# Tuning a minibinder against a Microbulbifer DJ-1 family protein

The target, a DJ-1 family protein from Microbulbifer: MPKILIPVADGNEDIETIAIYDILSRTEAELALASIMPSRRITTLRNLVIEAPCSIEDCLDSTWDLIALPGGKEGAEQMHNSAPLIKLIREQLESGRWLGAICTAPVIVLGRQGLITNFKATCYKTFRSELSQYVKETSDQRVVVDRNLVTSQSPGTSIEFAFELVTCLFGKDLSKEIAQTVNVYLPPE

The starting 64-residue minibinder: GEYTVRVYVFDKSGKLKKYYDFESESGEPFTEEEIEAILKAVKELYPNSDDYEFLVSEHKSYRR

In silico complex, binder last:
Amino acid sequence: MPKILIPVADGNEDIETIAIYDILSRTEAELALASIMPSRRITTLRNLVIEAPCSIEDCLDSTWDLIALPGGKEGAEQMHNSAPLIKLIREQLESGRWLGAICTAPVIVLGRQGLITNFKATCYKTFRSELSQYVKETSDQRVVVDRNLVTSQSPGTSIEFAFELVTCLFGKDLSKEIAQTVNVYLPPE
Amino acid sequence: GEYTVRVYVFDKSGKLKKYYDFESESGEPFTEEEIEAILKAVKELYPNSDDYEFLVSEHKSYRR
């Protein structure tokens, strides 16, 4: 059974966090929505309050088939500063297991840590110039897949990003089935 | 917001043994010098500190 880690911090983007969680929860994967803060009480970028079901400390002894990173500038900064999360991300990339990052996370969490120097990636539009300093190639595609790294741009690409993660982990047939259930339009590649 | 530092102690197998929390009393972020002092103090609790890996996280909590 695939295991998916979704870290969450104060200041993570509301749409991105929920879209990643909601769409992936429709698979057979075991999901962990894990706070990287000292508390499981999370205040999102847009000031919603959620309680994460677990903490990052509960996730450190497991192998994750996918780690998916929401954005939001302040939330990505918290994730950049979380040593146990960065340890897991480094292990994820080295192993070839899936890593997803959307919006500011490709830059703030991954690029600024020097983790994706040989990857093609995208990010939030206003961070694209900075991303170019950290990666092999940037792209304007709404969702970019390069080996085990999947990146996307914004709250508005969150659903497409989440469906690409389903495709990468489970294949297109399940992705299309879930898309029909939630009545979402996925633009063609 | 409230500034904290957490020091994680991992054994050689990569398992988390314990963590220690430090809160800023000044209301300012911890400086690099302060974080190094905290790390040194935590390492001194372990007679053979080379048997462990010590990692530091910095947090800025949103308050309500």

The target's site combines helical residues, including Glu57, Glu74, Gln78, Asn81, Ala83, Pro84 and Lys87, with loops carrying Asp10, Met37, Pro38 and Leu60. The binder meets it with three strands and adjoining loops.

All structures and binding effects here are computed, not measured. Each variant mutates the binder and is compared with the baseline, the best design so far.

## Ser57 to Asn and Ser61 to Pro

Predicted affinity is about the same. On the third strand, Asn57 keeps serine's hydrogen bond to the backbone of target Ala83 and adds packing against Ala83 and Pro84. Pro61, like serine, only grazes the target. Contacts elsewhere come and go, and the starting design remains the baseline.

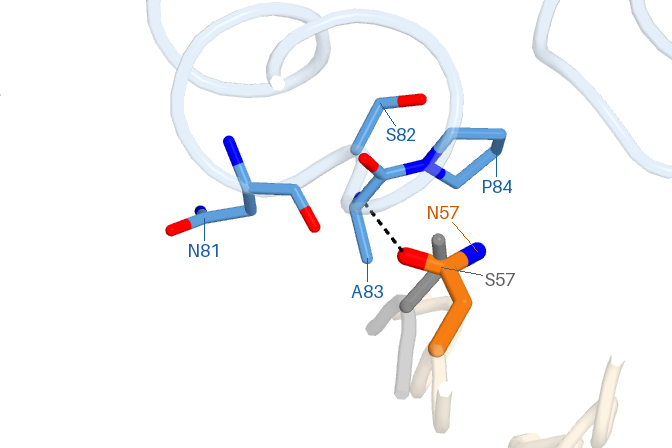
Ser57 to Asn, with the old side chain in gray, the new one in orange, and target Asn81, Ser82, Ala83 and Pro84 in blue. In every panel, a dashed line is a polar contact in that particular model; the description keeps to bonds found in a majority of the models.

## Ser61 to Arg

The model finds this variant about as likely to bind. Arginine reaches much farther than serine, forming a salt bridge with target Asp10 and hydrogen bonds to Ser39 and the Arg41 backbone. The cost of ordering a flexible, hydrated side chain may cancel those gains. Serine stays.

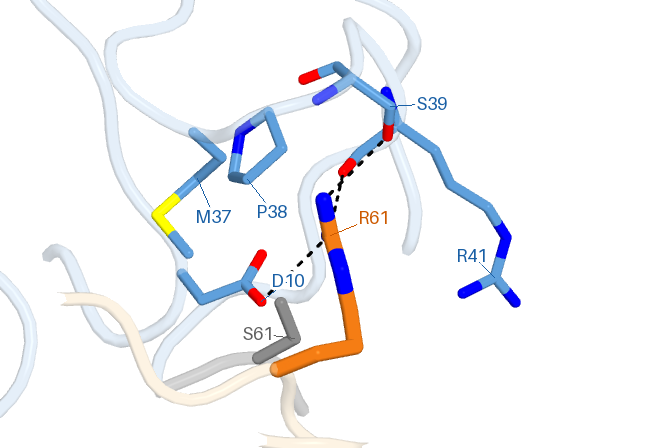
Ser61 to Arg, with target Asp10, Ser39 and Arg41.

## Leu55 to Tyr and Tyr62 to Phe

Together these leave predicted affinity essentially unchanged. Tyr55 rests on target Ala83 as leucine does. In the binder's tail, Phe62 preserves the packing against target Asp10, Gly11, Thr43 and Glu74, suggesting that the ring matters more than its hydroxyl. Neither mutation is kept.

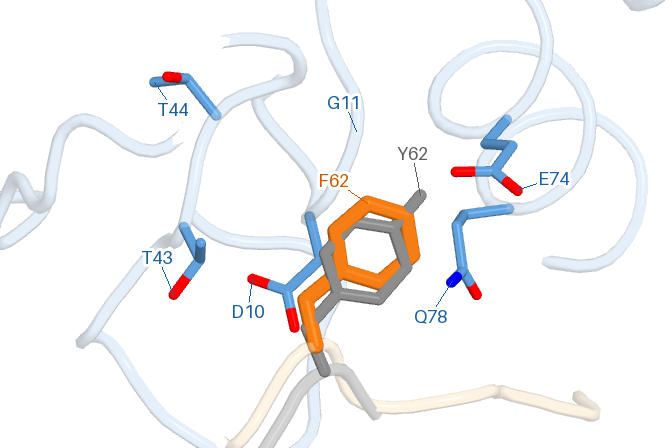
Tyr62 to Phe, with target Asp10, Gly11, Thr43 and Glu74.

## His59 to Glu

This variant is far less likely to bind, by the model. The baseline's His59, on the third strand, lies against target Met37 and Pro38, while the variant has no reliable placement. A carboxylate probably suits this nonpolar patch poorly, so histidine stays.

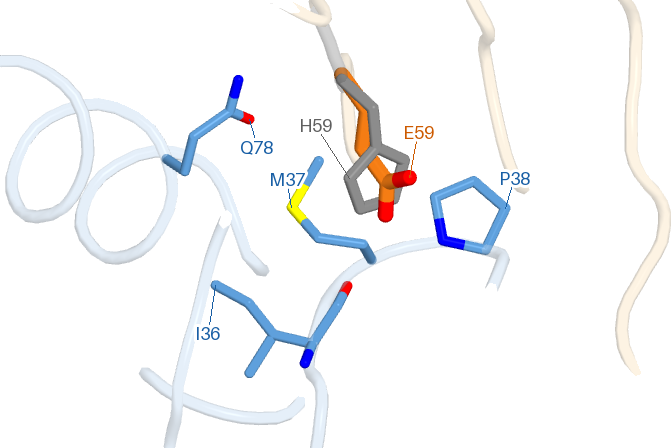
His59 to Glu, with target Ile36, Met37, Pro38 and Gln78.

## Val56 to Ile and Ser57 to Thr

The pair is predicted to bind more weakly and is dropped. Ile56 skims target Asn81 and Ala83 just as valine does. Thr57 retains the hydrogen bond to the Ala83 backbone and adds packing on Ser82. These contacts do not explain the decline.

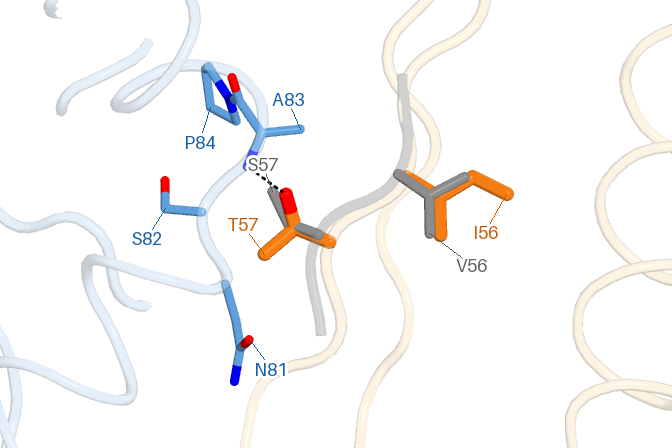
Val56 to Ile and Ser57 to Thr, with target Asn81, Ser82 and Ala83.

## Ser61 to Ala and Tyr62 to Glu

Predicted affinity is lower. Position 61 remains peripheral, but Glu62 gives up tyrosine's packing and its backbone hydrogen bond to target Asp10. It also puts a negative charge near target Glu74. That seems the likelier cause, though the mutations are not separated, and both are discarded.

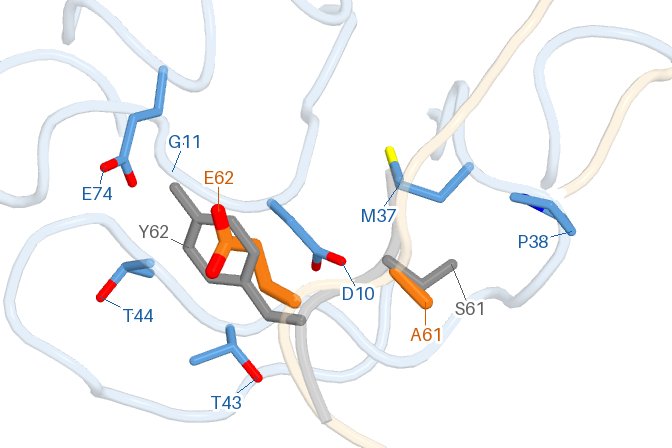
Ser61 to Ala and Tyr62 to Glu, with target Asp10, Gly11, Thr43 and Glu74.

## Phe10 to Leu and Leu55 to Ala

The model predicts weaker binding. On the first strand, Leu10 still touches target Lys87 but loses phenylalanine's contact with Leu60, which binder Leu16 also leaves. Ala55 hardly reaches target Ala83. Shrinking both side chains plausibly leaves too little nonpolar surface covered, and the baseline stands.

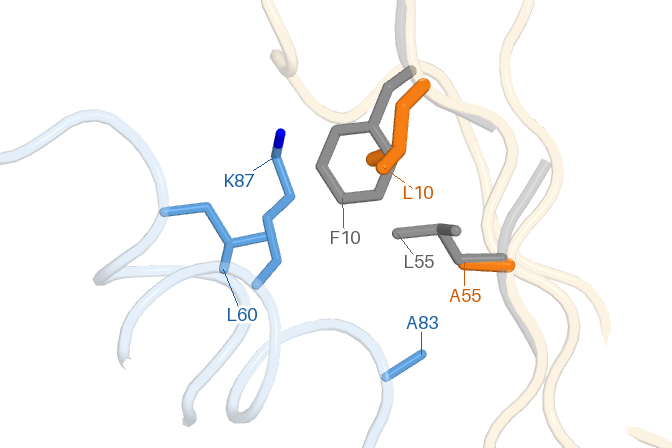
Phe10 to Leu and Leu55 to Ala, with target Leu60, Ala83 and Lys87.

## Glu58 to Asp and His59 to Asn

This combination is less likely to bind, by the model. Asp58 maintains the backbone hydrogen bond with target Asn81, but Asn59 keeps only Pro38 of histidine's packing partners. Binder Tyr62 also loses hold of target Asp10 and Gly11, so the damage may extend into the tail. Neither mutation carries forward.

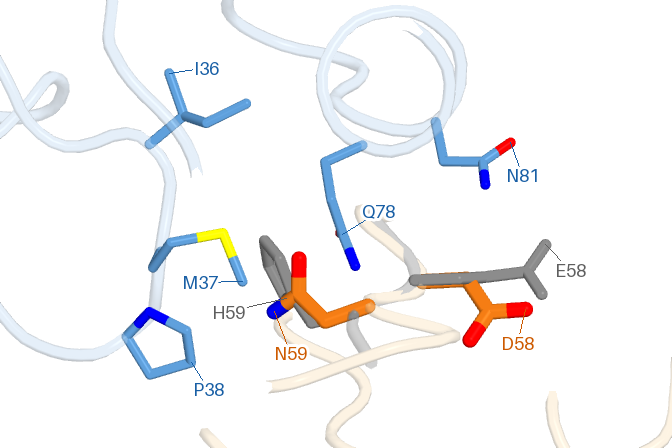
Glu58 to Asp and His59 to Asn, with target Met37, Pro38 and Asn81.

## Glu58 to Lys

Predicted affinity is higher. The backbone hydrogen bond with target Asn81 persists, and lysine's long side chain now packs against that residue too. The extra contact may explain the gain, and reversing the charge near a site with several acidic residues could also help. This variant becomes the baseline.

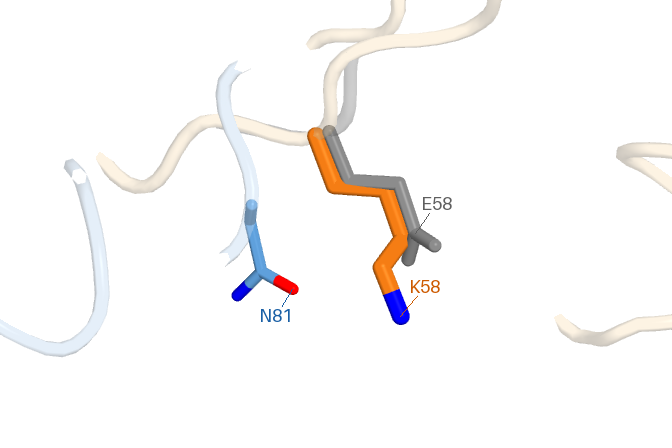
Glu58 to Lys, with target Asn81.

## Tyr8 to Asn and Lys60 to Thr

Predicted binding is much weaker, with no dependable docked structure. In the baseline, first-strand Tyr8 hydrogen-bonds to target Glu57 and packs on Glu57 and Pro84, while binder Lys60 bonds to target Gln78 through its backbone. Losing the large ring is a plausible cause, but threonine may share the blame. Both are dropped.

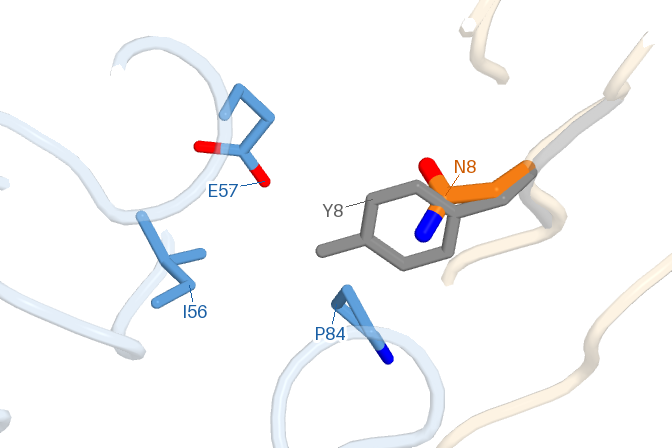
Tyr8 to Asn, laid onto the baseline's pose, with target Ile56, Glu57 and Pro84.

## Lys15 to Arg

The model sees no real change in affinity. Lys15, in a binder loop, only brushes target Asp61, whereas arginine forms a salt bridge with it. Such a bridge may earn little in competition with water, and lysine stays.

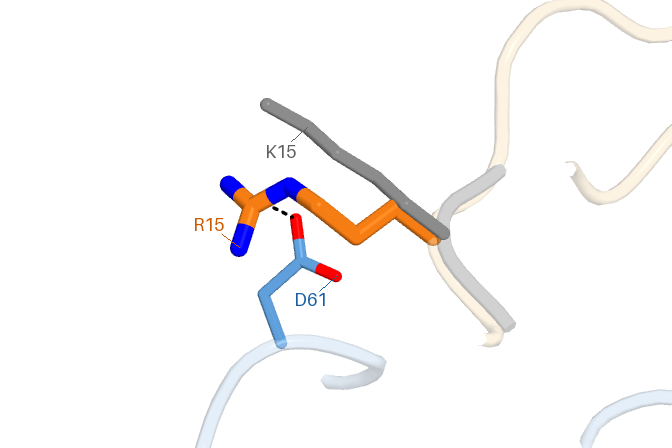
Lys15 to Arg, with target Asp61.

## Leu55 to Ile and Lys58 to Leu

By the model, this variant is much less likely to bind, and its position on the target is uncertain. The mutations replace side chains that pack on target Ala83 and Asn81. Isoleucine's branching may alter the first fit, and leucine may suit polar Asn81 poorly. The baseline is retained.

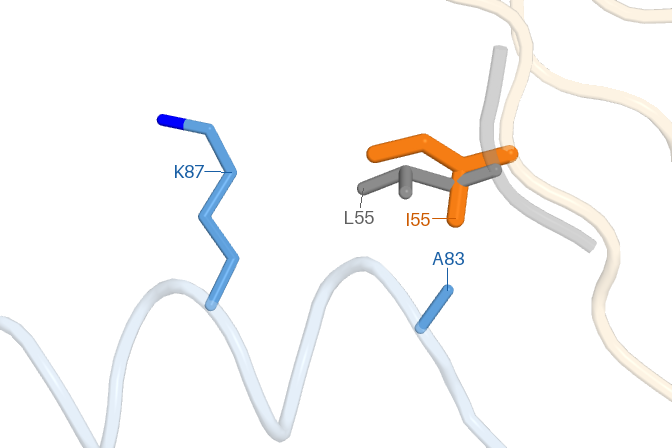
Leu55 to Ile, with target Ala83 and Lys87.

## Leu16 to Ile and Lys58 to His

These mutations lower predicted affinity and are set aside. In its loop, Ile16 touches target Glu57 and Leu60 as leucine does. His58 keeps the backbone bond to target Asn81 but loses the packing, and neighboring His59 trades target Pro38 for Gln78 and Ser82. The contacts point tentatively to position 58.

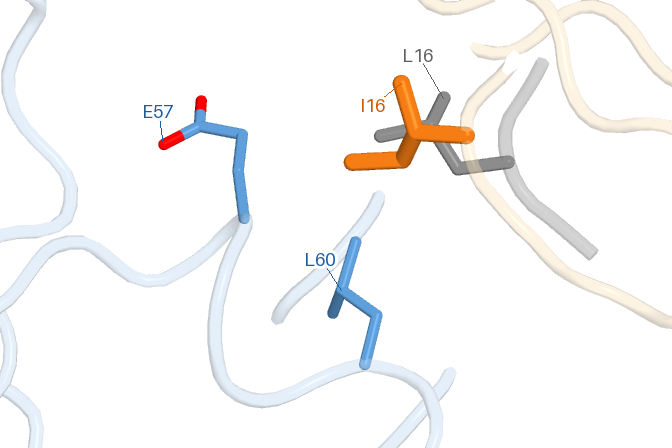
Leu16 to Ile, with target Glu57 and Leu60.

## Lys58 to Ile and Lys60 to Met

Predicted affinity falls sharply. Met60 preserves the backbone bond to target Gln78, but Ile58 loses both the hydrogen bond and the packing with Asn81. Binder His59 also leaves target Met37. A new salt bridge from binder Arg64 to target Glu74 apparently cannot make up for the loosened strand. Both lysines stay.

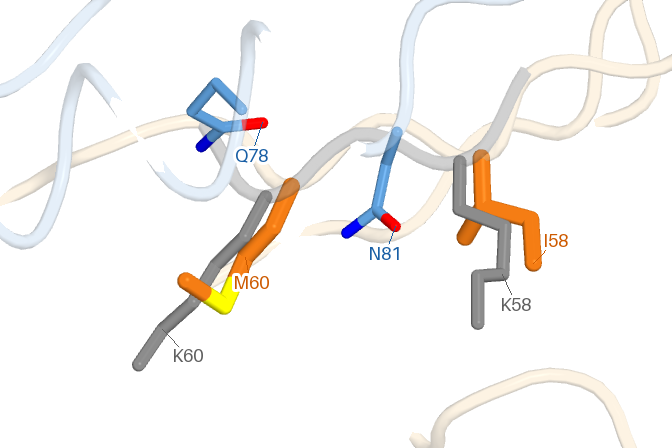
Lys58 to Ile and Lys60 to Met, with target Gln78 and Asn81.

## His59 to Asp

The variant is predicted to bind far more weakly, and the model cannot place it with confidence. Aspartate replaces the ring against target Met37 and Pro38 with a short, charged group. Together with the glutamate result, this suggests the patch disfavors acids. Histidine is retained.

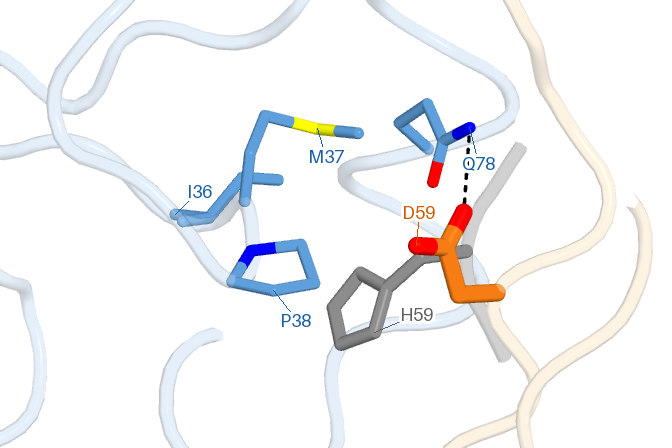
His59 to Asp, with target Ile36, Met37, Pro38 and Gln78.

## Glu53 to Ile

Binding becomes far less likely, by the model, and no convincing complex emerges. Third-strand Glu53 forms a salt bridge with target Lys87 that isoleucine cannot make. This charge pair probably helps hold the strand in position, and glutamate stays.

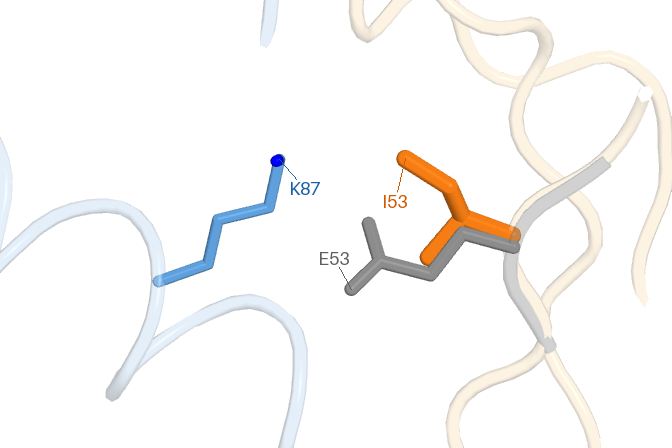
Glu53 to Ile, laid onto the baseline's pose, with target Lys87.

## Thr4 to Ser and Tyr8 to Phe

This variant is predicted to bind much more tightly. Ser4, like threonine, only grazes target Pro38. Phe8 gives up the hydrogen bond to target Glu57 but packs on Leu60 as well as Glu57 and Pro84. Binder Arg6 gains packing on target Met37 and hydrogen bonds to the Ile36 and Met37 backbone, while binder Leu16, Ser57 and His59 lose some contacts.

Removing the hydroxyl may let the ring settle into a more nonpolar position, though neither mutation is tested alone. Both are kept.

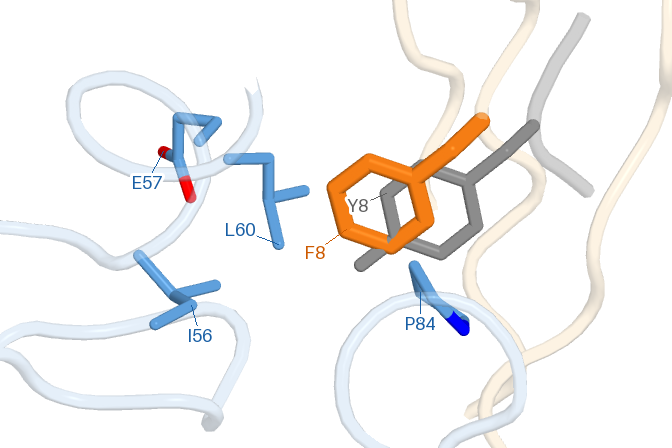
Tyr8 to Phe, with target Ile56, Glu57, Leu60 and Pro84.

## What this target wants

The best design combines Thr4 to Ser, Tyr8 to Phe and Glu58 to Lys. Its interface is modelled confidently, and its predicted affinity is far higher than the starting design's.

The final sequence: GEYSVRVFVFDKSGKLKKYYDFESESGEPFTEEEIEAILKAVKELYPNSDDYEFLVSKHKSYRR

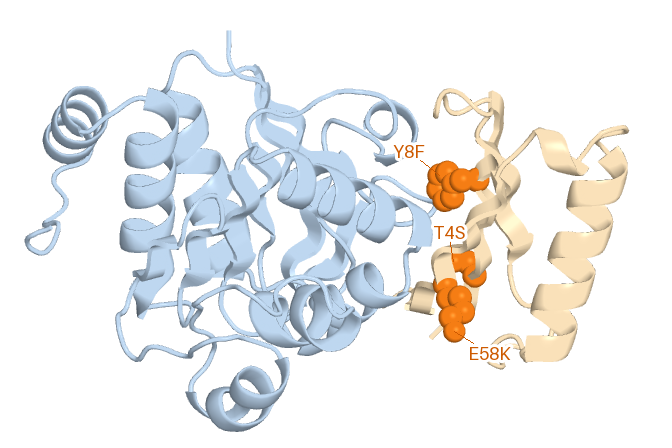
The final complex, with the target in pale blue, the binder in pale orange, and side chains that differ from the start as orange spheres.

The predictions favor large nonpolar side chains over target Leu60, Ala83 and Pro84, supplied here by Phe8, Phe10 and Leu55. They also favor an aromatic ring at binder position 62, beside target Asp10, Gly11 and Thr43. In the final model, binder Arg6 and Tyr19 engage target Glu57, though neither was varied.

Along the third strand, the model prefers Glu53 opposite target Lys87, Lys58 against Asn81 and His59 beside Met37, with backbone hydrogen bonds securing the strand. Extra salt bridges from positions 15 and 61 bring no predicted benefit.

The clearest things to avoid, by these predictions, are an acid at position 59 and loss of the acid at 53. Paired mutations also caution against glutamate at 62, smaller side chains at 8, 10 and 55, and branched hydrophobic residues at 58.